The target is the RCK C-terminal domain of the putative transport protein CGSHiGG_02670 from Haemophilus influenzae.

Target sequence: VDAPTVAYSGEIRSERVVVTNEKVLGKKIRALGIHQKYGVVISRLNRAGIELVPTGNTTLQFGDVLHMVGRSDVLNQAISVIGN

Starting nanobody (VHH), numbered sequentially along the chain: QVQLQESGGGLVQAGGSLRLSCTTSGRTYNIALMSWFRQAPGEEREFVGAIILRKGKTYYADSVKGRFTISRDNAKNTFYLQMNSLKTEDTAVYYCAALDSSSTGDEYDFIYYWGQGTQVTVSS

The two are predicted to dock like this:
């Protein structure tokens, strides 16, 4: 391959976000609607230094660090639901 | 890297008060959140409270709300946990933790750094 491929804004990316939005504390991941609205998946959760594999029934706590995967053009919107 | 050292732990009677300190050093300007956690023997590490540094806003676990207060002294690079109305259930090793937002140069990489912990024992 002689030339690099320029990625589209919709390419799949991953980001970490810290849970700091009071409105989502204690809510189940499923109840946030971010998968339904943005197609974003929470693949891992770090809670107090311990890596967990979250499910839709996992409740969010302040200071959780989420590993989120989704399209780059909507990922920031999904992140803003969780924290800032 | 950021380094953290807790102090101020000890033995106290139920109903008493104790103030813990967390002194930070090293590269601290990218710290987003300073937190206190605690861990009793055989239990998972439990969130106690945090302060969002940019905003100065604090959050507390329900089990300590109204009894514990986080504050800071920027001149001393020190964060405090004031613990009042202590209960035997508060007995634990208390950890100061810093959530660094850019410790490796990655823009969205959040990494926790931990102190060594300080023992708080509340006797009846």
């Amino acid at each position: 391959v002689d030339a690099p491929t320029v990625a589209y804004s919709g390419e799949i990316r991953s980001e970490r976000v810290v849970v700091t939005n009071e409105k989502v504390l204690g809510k189940k991941i499923r109840a946030l609607g971010i998968h339904q609205k943005y197609g974003v998946v929470i693949s891992r959760l770090n809670r107090a230094g311990i890596e967990l594999v979250p499910t839709g029934n996992t409740t969010l706590q302040f200071g959780d660090v989420l590993h989120m995967v989704g399209r780059s053009d909507v990922l920031n919107q999904a992140i803003s639901v969780i924290g800032n | 890297q950021v380094q953290l050292q807790e102090s101020g732990g000890g033995l106290v009677q139920a109903g008493g008060s104790l103030r813990l300190s967390c002194t930070t050093s090293g590269r601290t300007y990218n710290i987003a959140l300073m937190s206190w956690f605690r861990q009793a023997p055989g239990e998972e590490r439990e969130f106690v409270g945090a302060i969002i540094l940019r905003k100065g806003k604090t959050y507390y676990a329900d089990s300590v709300k109204g009894r514990f207060t986080i504050s800071r002294d920027n001149a001393k690079n020190t964060f405090y946990l004031q613990m009042n109305s202590l209960k035997t259930e508060d007995t634990a090793v208390y950890y100061c933790a810093a959530l660094d937002s850019s410790s490796t140069g990655d823009e969205y990489d959040f990494i926790y750094y931990w102190g060594q912990g300080t023992q708080v024992t509340v006797s009846s």

All structures and effects on binding described here come from computed models of the complex, not from measurements.

The first design, L33V+I52Q, is predicted to diminish binding. In the starting nanobody, L33 in CDR1 and I52 in CDR2 both rest against target F62, and I52 also meets target T20. After the replacements, the nanobody has no reliable placement on the target. A shorter side chain and a polar amide probably cover the aromatic ring less well. The starting sequence is kept.

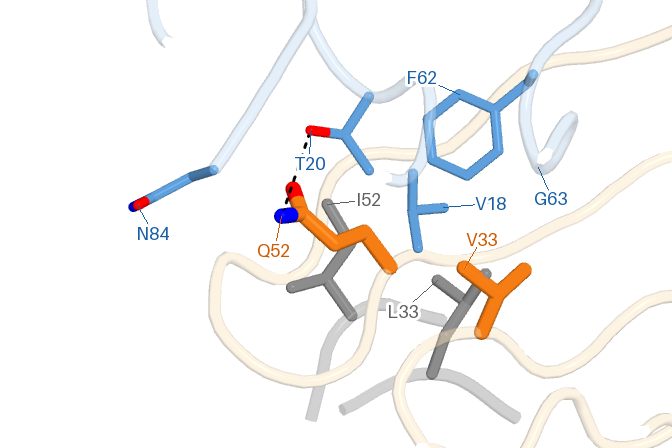
L33V+I52Q near target V18, T20 and F62, with old side chains in gray, new ones in orange and target residues in blue. Only one of the repeated predictions is pictured each time, with dashes for its possible hydrogen bonds; the text goes by what most predictions agree on, which may be fewer bonds.

A32V+S102I+Y108I leaves predicted binding about the same. Nanobody positions 32 (CDR1) and 102 (CDR3) have no lasting target contact either way. In CDR3, Y108 only grazes target R16, whereas I108 hydrogen-bonds to target E15 through its backbone. In CDR2, K55 gains a hydrogen bond to target N84, K57 takes over from Y59 against target E22, and I52 loses target T20. These shifts may cancel out, and the replacements are not kept.

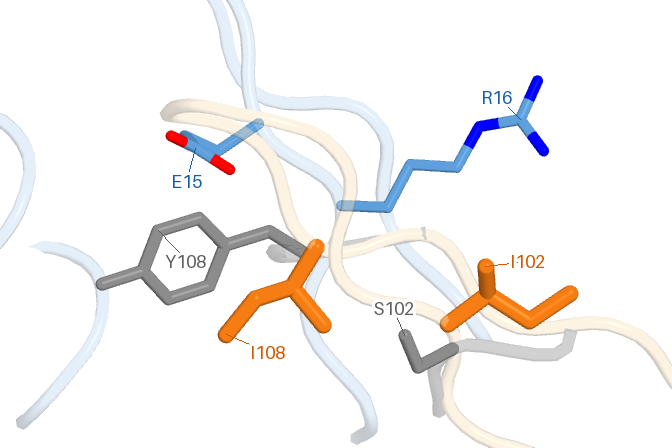
Y108I+S102I, shown with target E15 and R16.

D106G+E107I is predicted to be tolerated, without a gain. Neither CDR3 position holds the target before or after, which may be why both acidic groups are dispensable. Nanobody K57 again displaces Y59 at target E22. The starting sequence remains the best design so far.

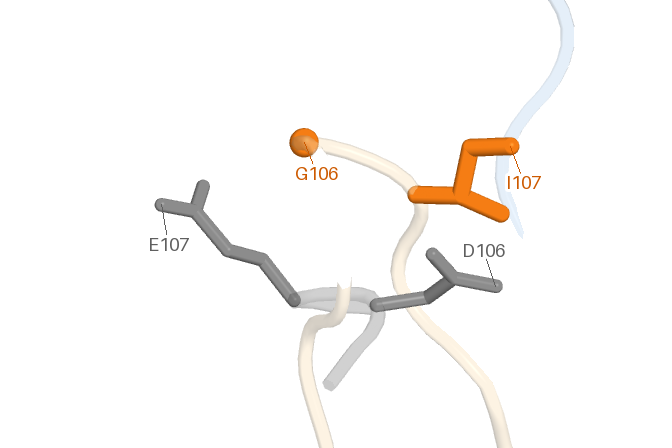
D106G+E107I, with the old binder overlaid on the new pose and no target residue near enough to show.

With N30D+A32V+S102I, predicted binding is essentially unchanged. Old and new residues at these CDR1 and CDR3 sites lack persistent target contacts. Elsewhere, nanobody Y108 adds a backbone hydrogen bond to target R16 and nanobody Y112 settles against target A48, to no evident benefit. The design is set aside.

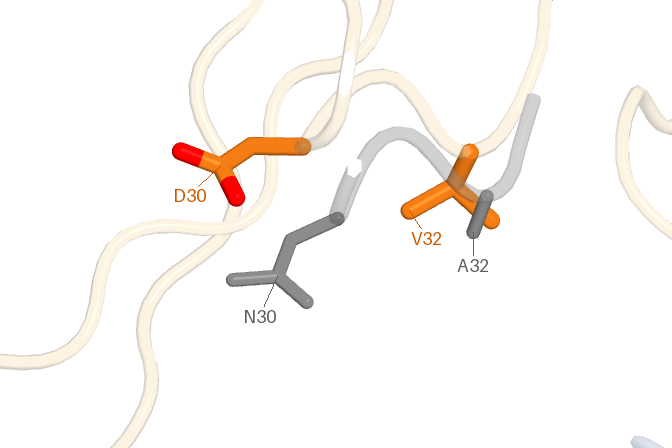
N30D+A32V, with no target residue within drawing range.

M34L+S102I+D106G+Y108I brings a predicted gain and becomes the best design so far. Nanobody position 34 in CDR1 and positions 102 and 106 in CDR3 form no regular contacts, and I108 brushes target R16 just as Y108 does, so the contacts do not explain the result. Only M34L is absent from the earlier neutral designs, but the combination is also new, and no single replacement can take the credit.

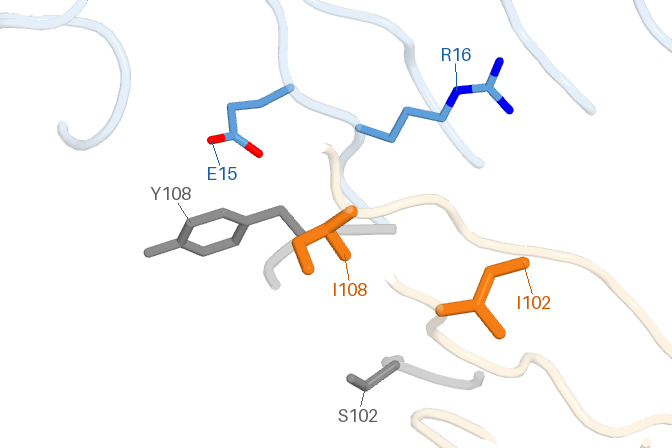
S102I+Y108I in CDR3, alongside target E15 and R16.

L33S+L99Y is predicted to destabilize the complex severely and is dropped. Beforehand, nanobody L33 lies against target F62, while L99 in CDR3 covers target V18 and V65. Afterward, no dependable binding arrangement emerges. Serine likely offers the ring too little nonpolar surface, and tyrosine may be too bulky to sit over the valines.

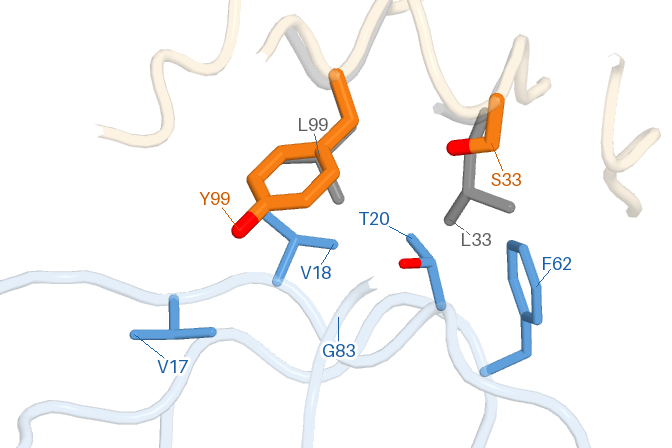
L33S+L99Y with target V17, V18, T20 and F62, the old binder superimposed on the new pose.

K57R+T104V+E107I is predicted to boost binding, and all three replacements carry forward. In CDR2, K57 forms a salt bridge with target E22, while R57 only skims target T20 and E22. In CDR3, position 104 has no steady partner either way, and E107I gives up a faint contact with target S14. The local contacts look weaker, if anything, so they leave the gain unexplained.

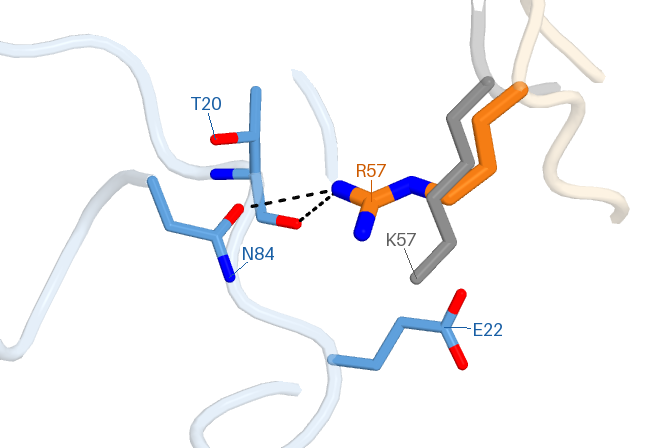
K57R beside target T20, E22 and N84.

L33M+I52Y+Y59M gives a large predicted loss and is discarded. In the best design so far, these nanobody residues surround target F62, with I52 also reaching target T20 and Y59 lying along target E22 and L25. The altered nanobody cannot be positioned with confidence. Since the new side chains are still largely hydrophobic, this patch seems to depend on shape as well as nonpolar character.

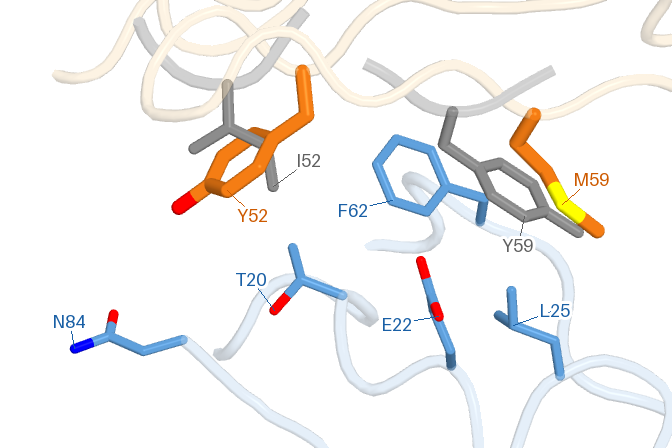
I52Y+Y59M with target T20, E22, L25 and F62.

A32V+F110Y is predicted to be tolerated, with no real change. In CDR3, Y110 sits against target R16, V18 and V65 just as F110 does, suggesting that the shared ring does the work and the hydroxyl adds little. Nanobody position 32 still does not engage the target. Neither replacement is adopted here.

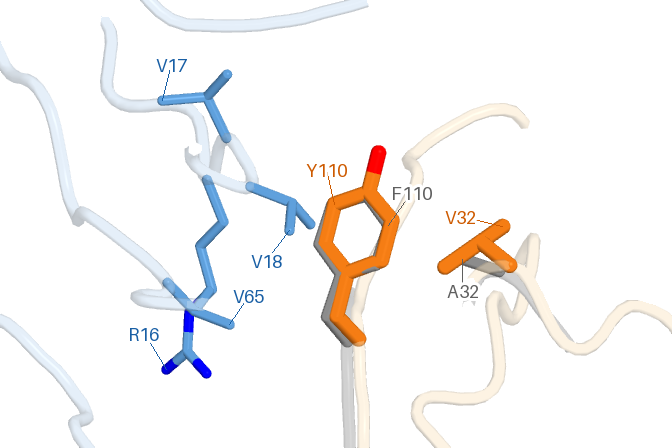
A32V+F110Y with target R16, V17, V18 and V65.

I52W+Y59I+L99G+Y112D is predicted to be highly damaging. The original nanobody residues span much of the site: I52 and Y59 flank target F62, L99 meets target V18 and V65, and Y112 in CDR3 hydrogen-bonds to the backbone of target G63. The new complex is too uncertain to assign contacts. Crowding by tryptophan, a gap left by glycine or the loss of either tyrosine could each contribute. The best design so far stands.

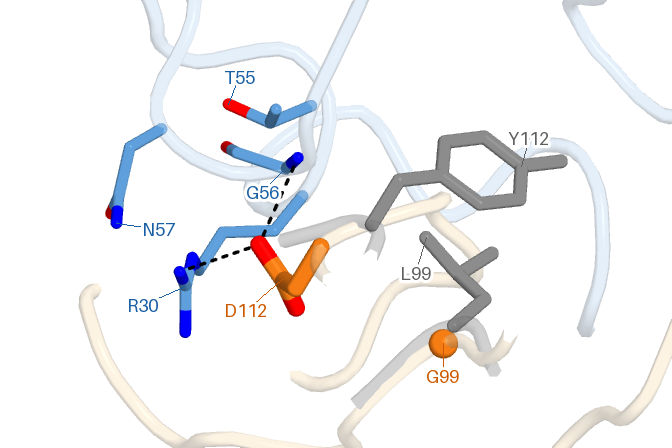
L99G+Y112D with target R30, T55, G56 and N57, the old binder overlaid on the new pose.

For D109W+F110G+Y112T, the predicted loss is also large. In CDR3, D109 pairs its charge with target R16, F110 covers target R16, V18 and V65, and Y112 bonds to the target G63 backbone. No trustworthy pose remains once they are replaced. Tryptophan cannot form the salt bridge, glycine has no ring and threonine has a much shorter reach, any of which might loosen the loop's hold. None is retained.

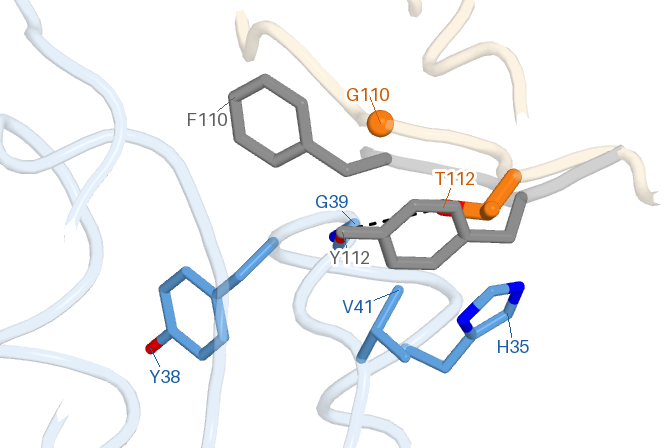
F110G+Y112T with target H35, Y38, G39 and V41, the old binder superimposed on the new pose.

L33F+I108Q is predicted to diminish binding and is not kept. Nanobody F33 preserves the leucine's contact with target F62 and extends to target V18 and G63, but nanobody L99 loses target V65. Q108, like I108, makes only glancing contact with target R16. One reading is that the larger ring disturbs the neighboring CDR3 packing, so touching more of the target need not mean fitting it better.

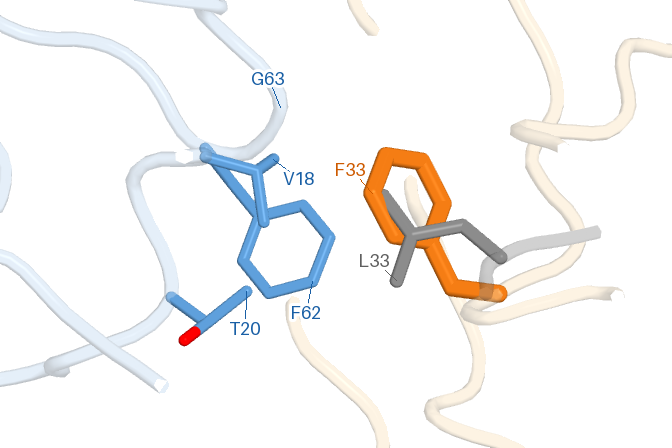
L33F among target V18, T20, F62 and G63.

N30D+L53V is predicted to be advantageous, making it the best design so far. Neither position 30 in CDR1 nor position 53 in CDR2 contacts the target consistently, before or after. Nearby, nanobody K55 comes to rest on target N84. An indirect adjustment of the loops is plausible, though the effects of the two replacements cannot be separated.

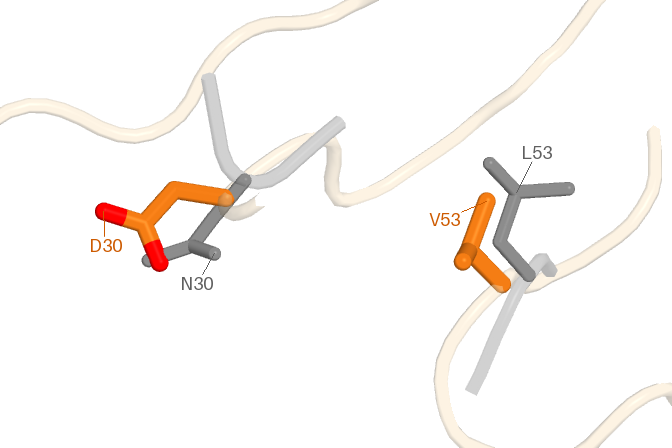
N30D+L53V, with no target residue close enough to appear.

A32V+I111K is predicted to stabilize the complex, and both replacements are kept. Neither the CDR1 site nor the CDR3 site has a lasting target contact in either form, and nanobody R57 loses a hydrogen bond to target N84, so the contacts offer no explanation. The earlier designs containing A32V are neutral, which hints at a role for I111K, but their backgrounds differ and it is not tested alone.

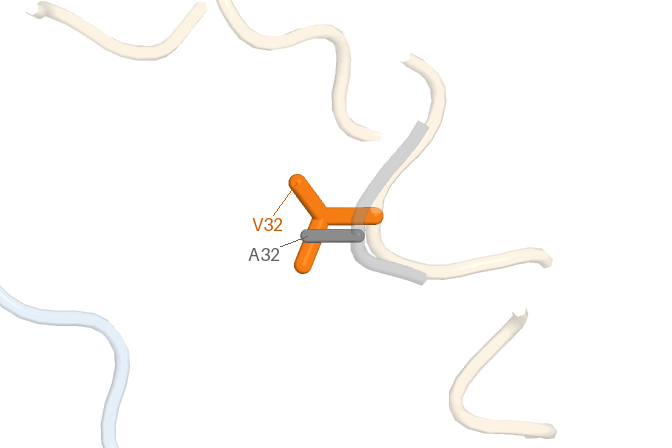
A32V, with no target residue near enough to draw.

L99W+Y112I is predicted to diminish binding sharply and is rejected. In the best design so far, L99 fits against target V18 and V65, while Y112 leans on target A48 and G49 and hydrogen-bonds to the target G63 backbone. The variant finds no convincing orientation on the target. Tryptophan may overfill the leucine's space, and isoleucine lacks both the ring and the hydroxyl of tyrosine.

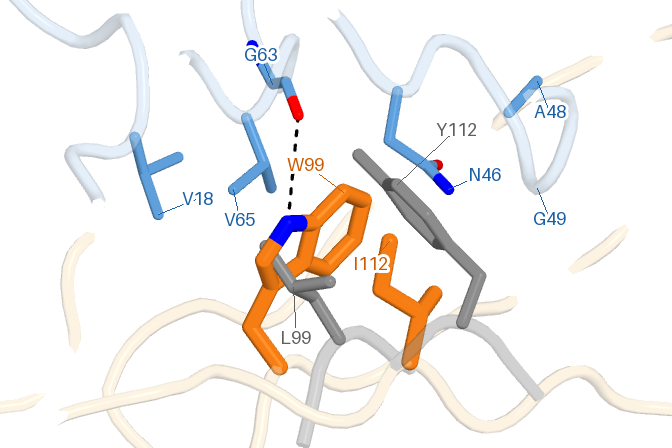
L99W+Y112I with target V18, A48, G49, G63 and V65.

R57T+Y59K+I108W+D109Y produces a large predicted loss and is not carried forward. Before the change, nanobody R57 forms a salt bridge with target E22 and a hydrogen bond to the target T20 backbone, and Y59 lies across target E22, L25 and F62. In CDR3, I108 grazes target R16, while D109 rests against it in a salt bridge. Afterward, the binding mode is unresolved. Removing the charge pairs along with an aromatic neighbor of target F62 is a likely cause, although the bulk of nanobody W108 may also matter.

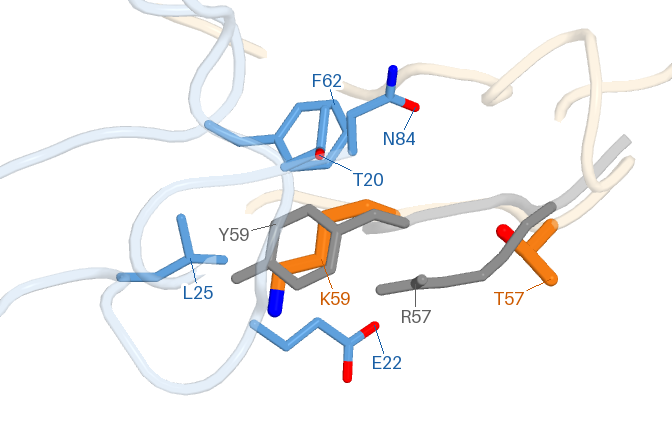
R57T+Y59K with target T20, E22, L25 and F62.

The best design overall carries N30D+A32V+M34L+L53V+K57R+S102I+T104V+D106G+E107I+Y108I+I111K. It shows a large predicted gain over the starting nanobody, and its interface is modelled with moderate confidence.

Final sequence: QVQLQESGGGLVQAGGSLRLSCTTSGRTYDIVLLSWFRQAPGEEREFVGAIIVRKGRTYYADSVKGRFTISRDNAKNTFYLQMNSLKTEDTAVYYCAALDSISVGGIIDFKYYWGQGTQVTVSS

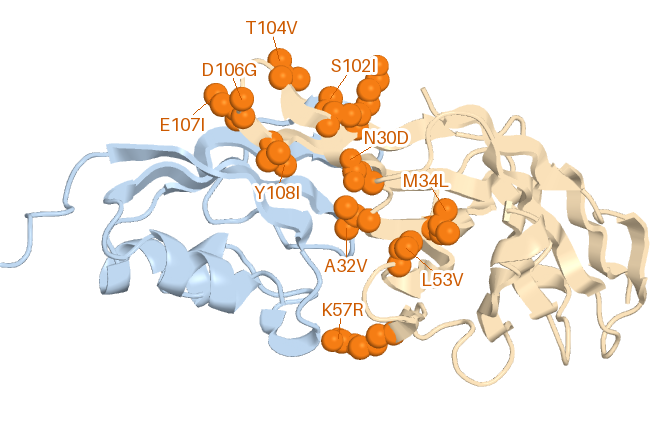
The whole final complex, with the target in pale blue, the nanobody in pale orange and side chains that differ from the start as orange spheres.

The predictions favor a binder that encloses target F62 in closely fitting nonpolar and aromatic side chains, here L33, F47, A50, I52 and Y59. Over target V18 and V65, they favor leucine at binder position 99 and an aromatic ring at 110, either phenylalanine or tyrosine. Framework F37 and W114 cover target A48 together with binder Y112, which also hydrogen-bonds to the target G63 backbone. Complementary charges complete the site, with binder R57 facing target E22 and binder D109 facing target R16.

The changes to avoid appear to be shrinking or enlarging binder L33 and L99, reshaping I52 and Y59, removing the rings at 110 and 112, and giving up the salt bridges, although all of this evidence comes from combined replacements. The predicted gains come from designs that leave the hydrophobic core intact and vary the loop residues around it, most of which have little or no direct contact with the target.